# Mutating an antibody against a Fels-1 Prophage Protein-like family protein

The target is a Fels-1 Prophage Protein-like family protein from Acinetobacter.

Target sequence: MLSSAVIAKTSSSVYSPAKGVICDKYICADKKGVSKKLTAKYLGTYKANKAFSQGDFDKSAFTLSNGVFCDTKTKLCHVDRYFENGHRSKIDRTTTDRLFKNK

Starting antibody Fv, with heavy (HC) and light (LC) chains each numbered sequentially: VH: QITLKESGPTLVKPTQTLTLTCTFSGFSFTLGSVYISWIRQPPGKALEWLASIRASGSTYNNPSLKSRLTVTKDTSKNQVVLTMTNMDPVDTATYYCARFPDSIFAPEEGGVWGQGTLVTVSS VL: DIQMTQSPSSLSTSVGDRVTITCRASQGIVNDLAWYQQKPGKAPKLLIYAASILQSGVASRFSGSGSGTDFTFTISSLQPEDVATYFCQQDATRYLTFGQGTKLEIK

All structures and binding outcomes here come from computational prediction, and none has been measured.

## The CDR-L3 loop and the heavy-chain loops

Is the LC T93I variant predicted to bind the target worse than the starting design? Yes, worse. In CDR-L3, threonine and isoleucine both rest against target F83. The mutation trades a hydroxyl for more hydrocarbon, but the contacts do not explain the loss.

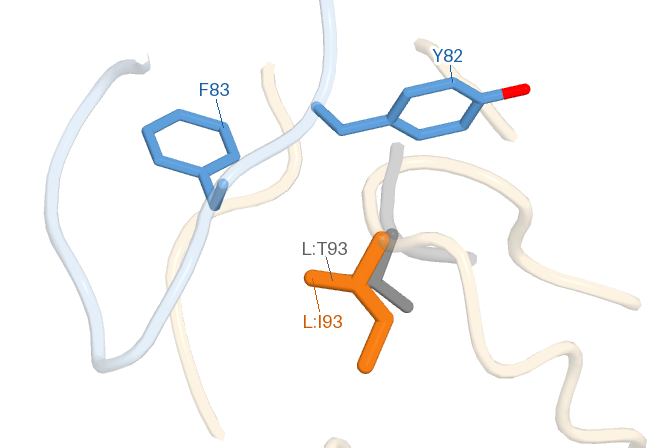
LC T93I beside target Y82 and F83, with the old side chain gray, the new one orange and target residues blue. In every panel, a dashed line is a polar contact in that particular model; a bond that most other predictions lack is treated as absent in the text.

Does HC S33H + LC R94K at least match the best design so far? No, its predicted binding falls short. The CDR-H1 histidine gains contact with target Y26 and S65, while HC A106 loses its hold on that tyrosine. The lysine still lies against target Y82 but lacks the arginine's salt bridge to target D80. Either mutation could be responsible.

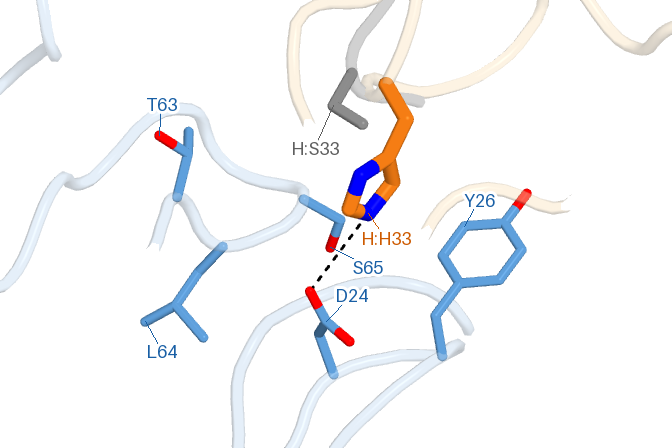
HC S33H near target Y26 and S65, with the old binder laid onto the new pose.

Does HC S103N + HC F105I improve or worsen modelled binding? Neither; it looks neutral, and the starting design stays. In CDR-H3, the asparagine only grazes target T63 and L64, much as serine does. Isoleucine gives up the phenylalanine's packing with target Y26, I27, V34 and F57, and it is unclear why losing so much hydrophobic contact costs so little.

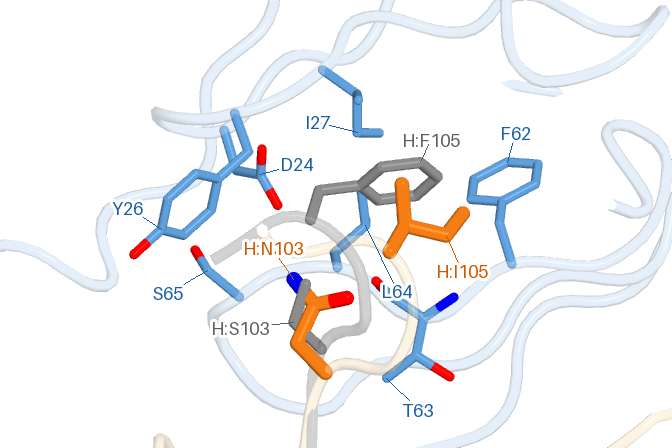
HC S103N + HC F105I with target Y26, I27, T63, L64 and S65.

Does HC G32D + LC V30S hold the target more tightly? In the prediction, yes, and both mutations carry forward. HC position 32 in CDR-H1 has no lasting target contact before or after. In CDR-L1, valine brushes target D58, A61, F69 and R88, whereas the smaller, polar serine brushes target F83 and R88. LC S52 loses its hydrogen bond to the target D56 backbone, so the contacts offer no clear reason for the gain.

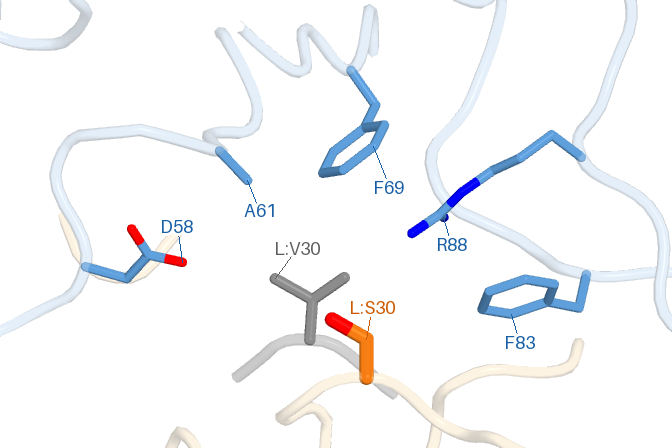
LC V30S among target D58, A61, F69, F83 and R88.

## Around target R81, Y82 and F83

Is LC D91R expected to weaken binding relative to the best design so far? Yes, greatly. This CDR-L3 aspartate forms a salt bridge with target R81. Arginine keeps the backbone hydrogen bond to that residue but loses the bridge, and setting two positive charges together probably adds to the cost.

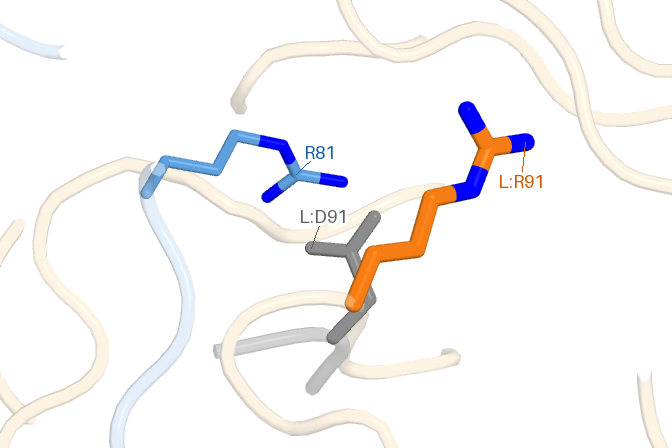
LC D91R next to target R81.

Can LC A92Y + LC T93Y keep up with the best design so far? No, it is predicted to fall far behind. Both tyrosines touch target F83, but the backbone-to-backbone hydrogen bond between LC position 92 and that residue disappears. The pose shifts, and HC R54 and HC D102 lose their hydrogen bonds to target Y82. New contacts, including a salt bridge from HC D32 to target K25, apparently cannot compensate.

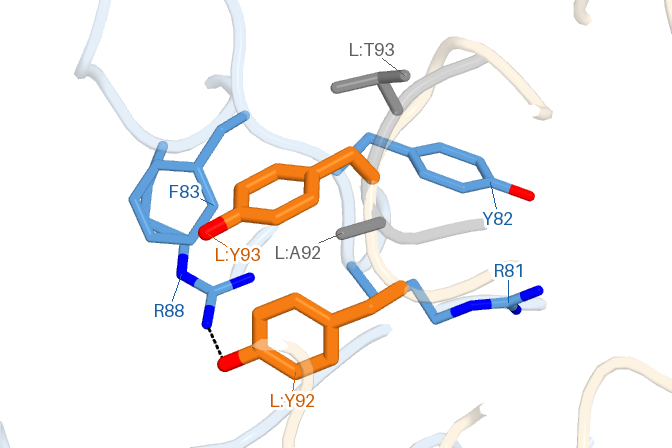
LC A92Y + LC T93Y beside target R81, Y82, F83 and R88.

Does LC A92L help or hurt? It hurts predicted binding badly. Leucine keeps both the backbone hydrogen bond and the packing that alanine has with target F83, and new hydrogen bonds even appear elsewhere. The contacts leave the result unexplained, though a larger side chain may be hard to fit where two backbones meet.

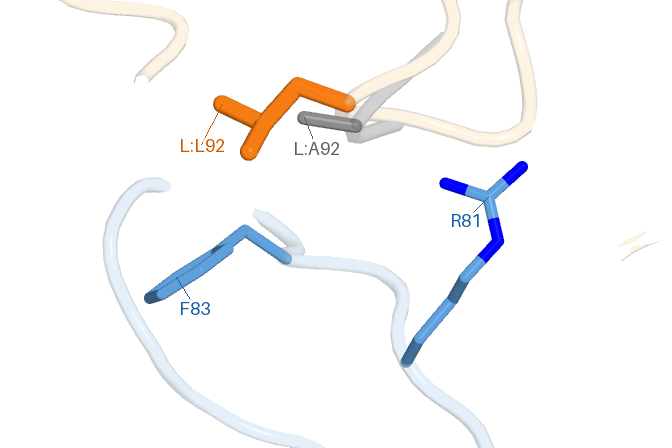
LC A92L with target R81 and F83.

Does the LC D91E variant grip the target more firmly? Seemingly not; its modelled grip loosens. Glutamate retains the negative charge and the backbone hydrogen bond to target R81, yet the salt bridge is gone. Its extra methylene probably misplaces the carboxylate, which suggests that length matters here as well as charge.

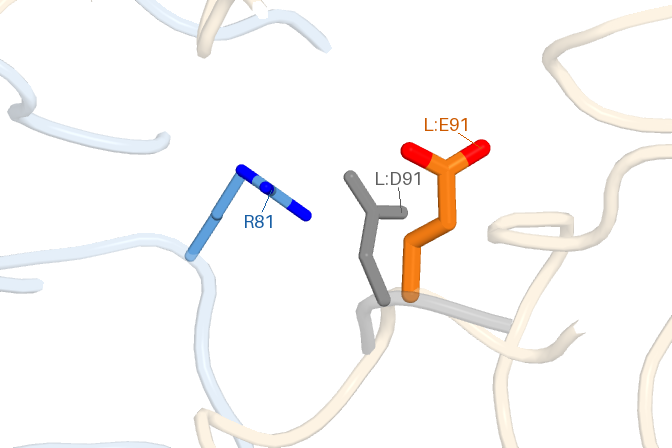
LC D91E next to target R81.

Will HC Y35P bind worse in the prediction? Yes, far worse. The CDR-H1 tyrosine only skims target R81 and Y82, and proline makes no stable contact. Elsewhere, HC R54 loses its hydrogen bond to target Y82 and LC I53 comes away from target F57. The tyrosine may support the neighboring loops, or proline may distort the backbone.

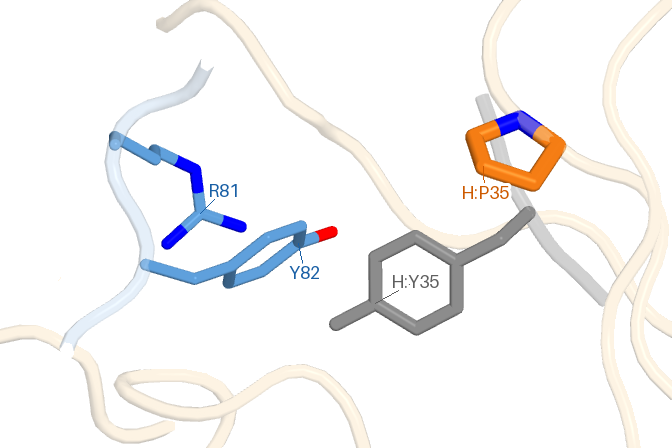
HC Y35P near target R81 and Y82.

Is HC S33R + LC A92Y at least as good as the best design so far? No, its computed binding is much poorer. Beforehand, HC S33 lightly touches target S65 and LC A92 bonds to target F83. The variant cannot be placed reliably on the target, so its contacts are unknown. The result fits a dislike of bulk at LC position 92 without isolating it.

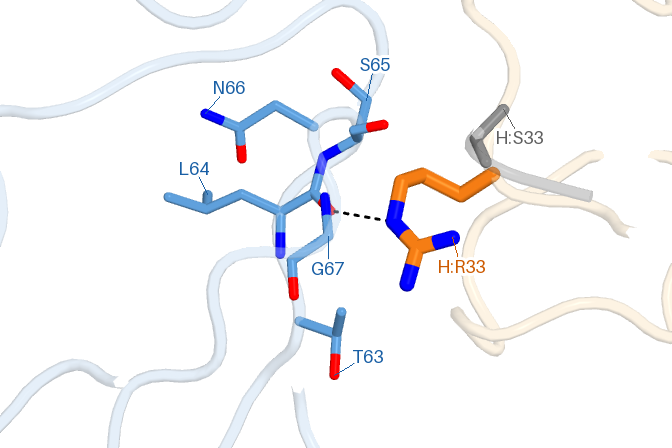
HC S33R beside the target stretch from T63 to G67.

Does HC D32G + LC D91E strengthen or weaken predicted binding? It weakens it sharply. LC D91, a salt-bridge partner of target R81, is replaced, and the resulting pose is too uncertain to read. Because LC D91E alone does less damage, HC D32 may contribute something despite having no steady contact with the target.

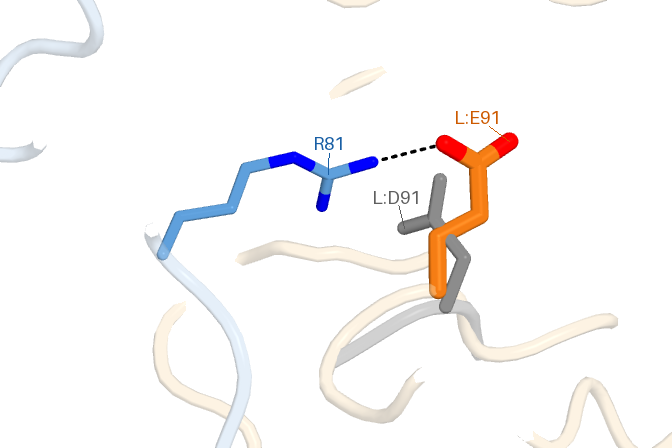
LC D91E, from the paired variant, with target R81.

## CDR-L1, CDR-L2 and the target residues facing them

Does LC I53N tighten the hold on the target? Seemingly not; the predicted hold slackens. In CDR-L2, isoleucine sits against target Q54 and F57, while asparagine makes only glancing contact there. HC D102 also loses its hydrogen bond to target Y82. A polar amide is probably a poorer partner for the phenyl ring of target F57.

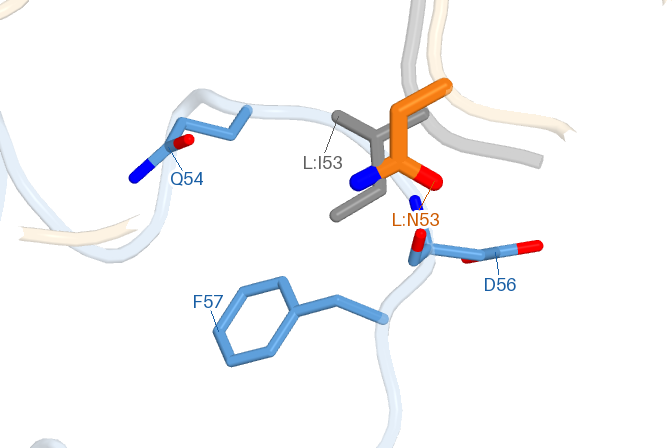
LC I53N with target Q54, D56 and F57.

Is LC D32Y going to bind the target worse? No, it is predicted to bind better, and the mutation is kept. This CDR-L1 aspartate forms a salt bridge with target R81 in the starting design but hardly reaches it in the best design so far. Tyrosine packs against target R81 and F83 and hydrogen-bonds to target R88. A broad ring tipped with a hydroxyl plausibly suits this mix of aromatic and charged neighbors.

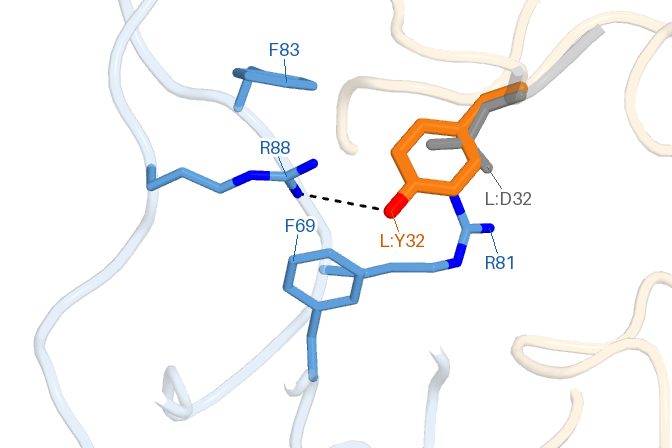
LC D32Y among target F69, R81, F83 and R88.

Does HC G110M + LC I53L clear the bar set by that design? Yes, it surpasses it in predicted binding, and both mutations are kept. Leucine preserves the hydrophobic contact with target F57 and leans on target G55 in place of Q54. HC position 110 in CDR-H3 has no steady target contact either way. In the same loop, HC F105 trades target V34 for Y26, and HC D102 loses its salt bridge to target R81. Neither mutation can be credited alone.

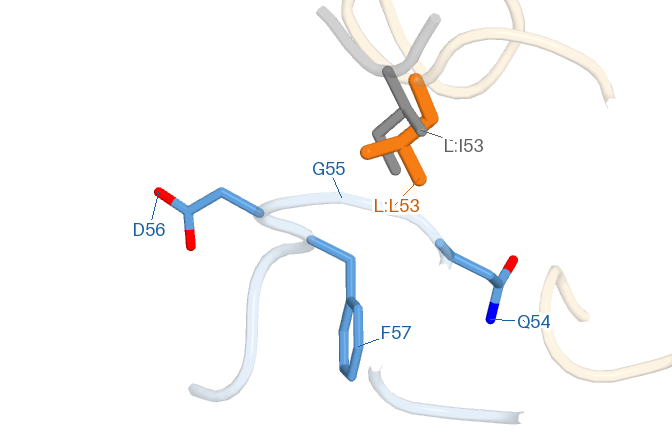
LC I53L beside target Q54, G55, D56 and F57.

## CDR-H3, CDR-H2 and their light-chain partners

Does HC D102Q + LC Y32L improve or worsen binding? The prediction is much worse. In CDR-H3, glutamine keeps the backbone hydrogen bond to target R81 and touches target G67, but drops the aspartate's hydrogen bond and packing with target Y82. Leucine still meets target R81 but loses the tyrosine's contacts with target F83 and R88. Both losses probably matter, although their shares are unknown.

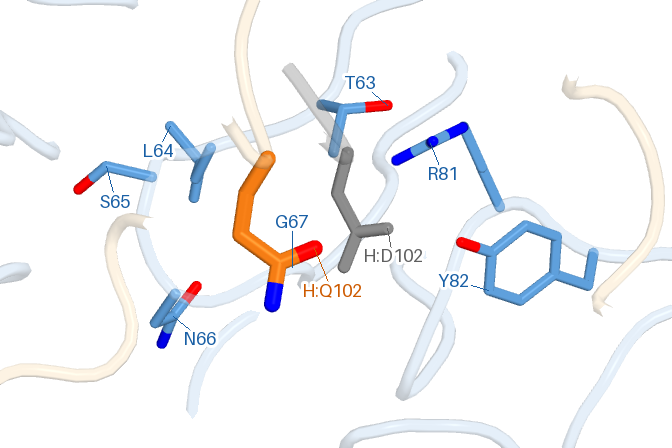
HC D102Q with target G67, R81 and Y82.

Does HC I104P + LC L53N cling more tightly? Seemingly not; its modelled grip is far looser. Both original side chains, in CDR-H3 and CDR-L2, press against target F57, and neither replacement does. The proline's backbone instead hydrogen-bonds to target Q54, and the asparagine bonds to the backbone of target D56. These polar contacts appear to be poor substitutes for covering a hydrophobic ring.

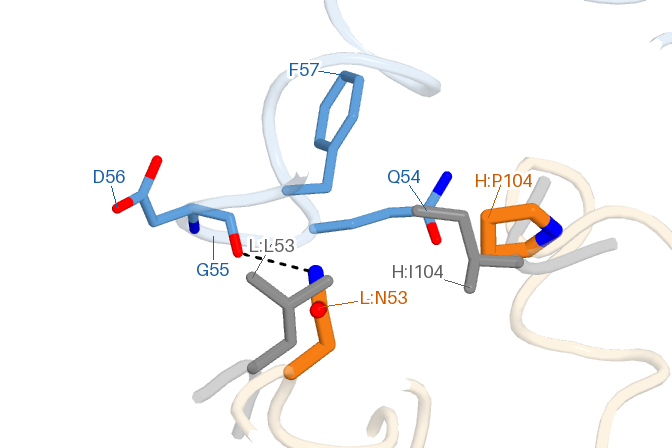
HC I104P + LC L53N near target Q54, G55, D56 and F57.

Does HC A106L + LC A92G lose ground in predicted binding? No, it binds about equally, and the best design so far stays unchanged. In CDR-H3, leucine packs with target Y26 and S65, where alanine only grazes the tyrosine. Glycine keeps the backbone hydrogen bond to target F83 but loses the packing. A gain and a loss may cancel, or both may be small.

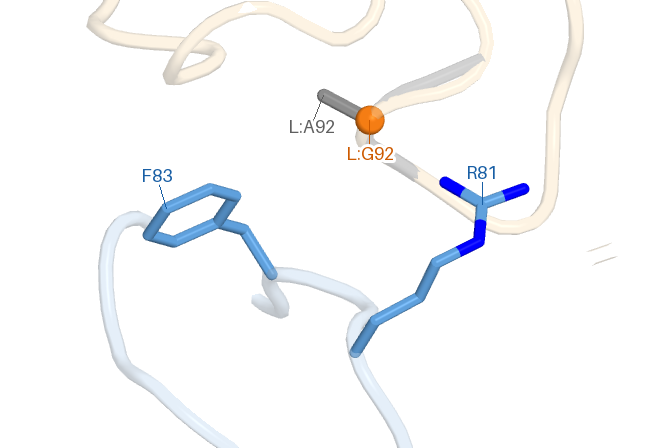
LC A92G with target R81 and F83.

Does HC R54M + LC Y32V measure up to the best design so far? No, its predicted binding falls far short. In CDR-H2, methionine loses the arginine's hydrogen bond to target Y82 and finds no steady replacement. Valine merely brushes target F69 and R81, without the tyrosine's packing or its bond to target R88. Weakening both chains' contact with this target loop probably explains the drop.

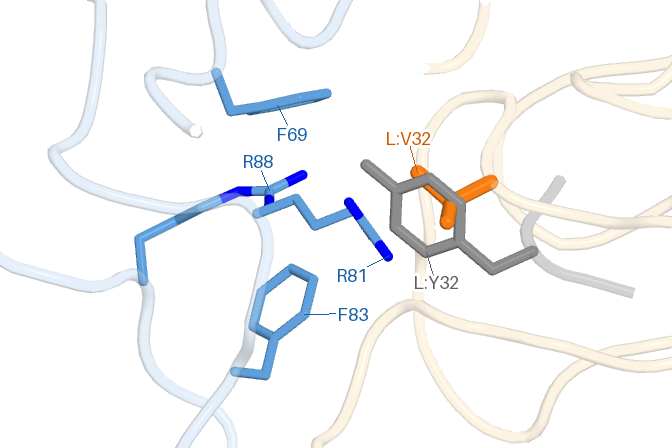
LC Y32V among target F69, R81, F83 and R88.

## The whole interface

The best design overall carries HC G32D + HC G110M + LC V30S + LC D32Y + LC I53L. It is predicted to bind far better than the starting design, and its interface is modelled with confidence.

Final sequence: VH: QITLKESGPTLVKPTQTLTLTCTFSGFSFTLDSVYISWIRQPPGKALEWLASIRASGSTYNNPSLKSRLTVTKDTSKNQVVLTMTNMDPVDTATYYCARFPDSIFAPEEMGVWGQGTLVTVSS VL: DIQMTQSPSSLSTSVGDRVTITCRASQGISNYLAWYQQKPGKAPKLLIYAASLLQSGVASRFSGSGSGTDFTFTISSLQPEDVATYFCQQDATRYLTFGQGTKLEIK

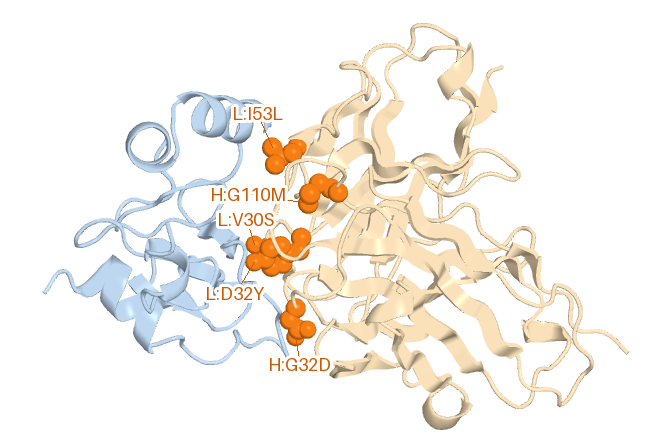
The whole final complex, with the target pale blue, the binder pale orange and the side chains that differ from the start as orange spheres.

The predictions favor a binder that engages the target loop from D80 to R88 with both chains. That means a short acidic side chain at LC 91 for target R81, a tyrosine at LC 32 spanning target R81, F83 and R88, and a small residue at LC 92 bonding to the target F83 backbone. Threonine is preferred to isoleucine at LC 93. LC R94 pairs with target D80, and HC R54 and HC D102 hydrogen-bond to target Y82; these look worth keeping, though each is tested only alongside another mutation.

At target F57, the predictions favor hydrophobic cover, supplied by LC L53 and HC I104, while the ring of HC F105 seems more dispensable. They disfavor a longer or positive side chain at LC 91, bulk at LC 92, asparagine at LC 53 and proline at HC 35.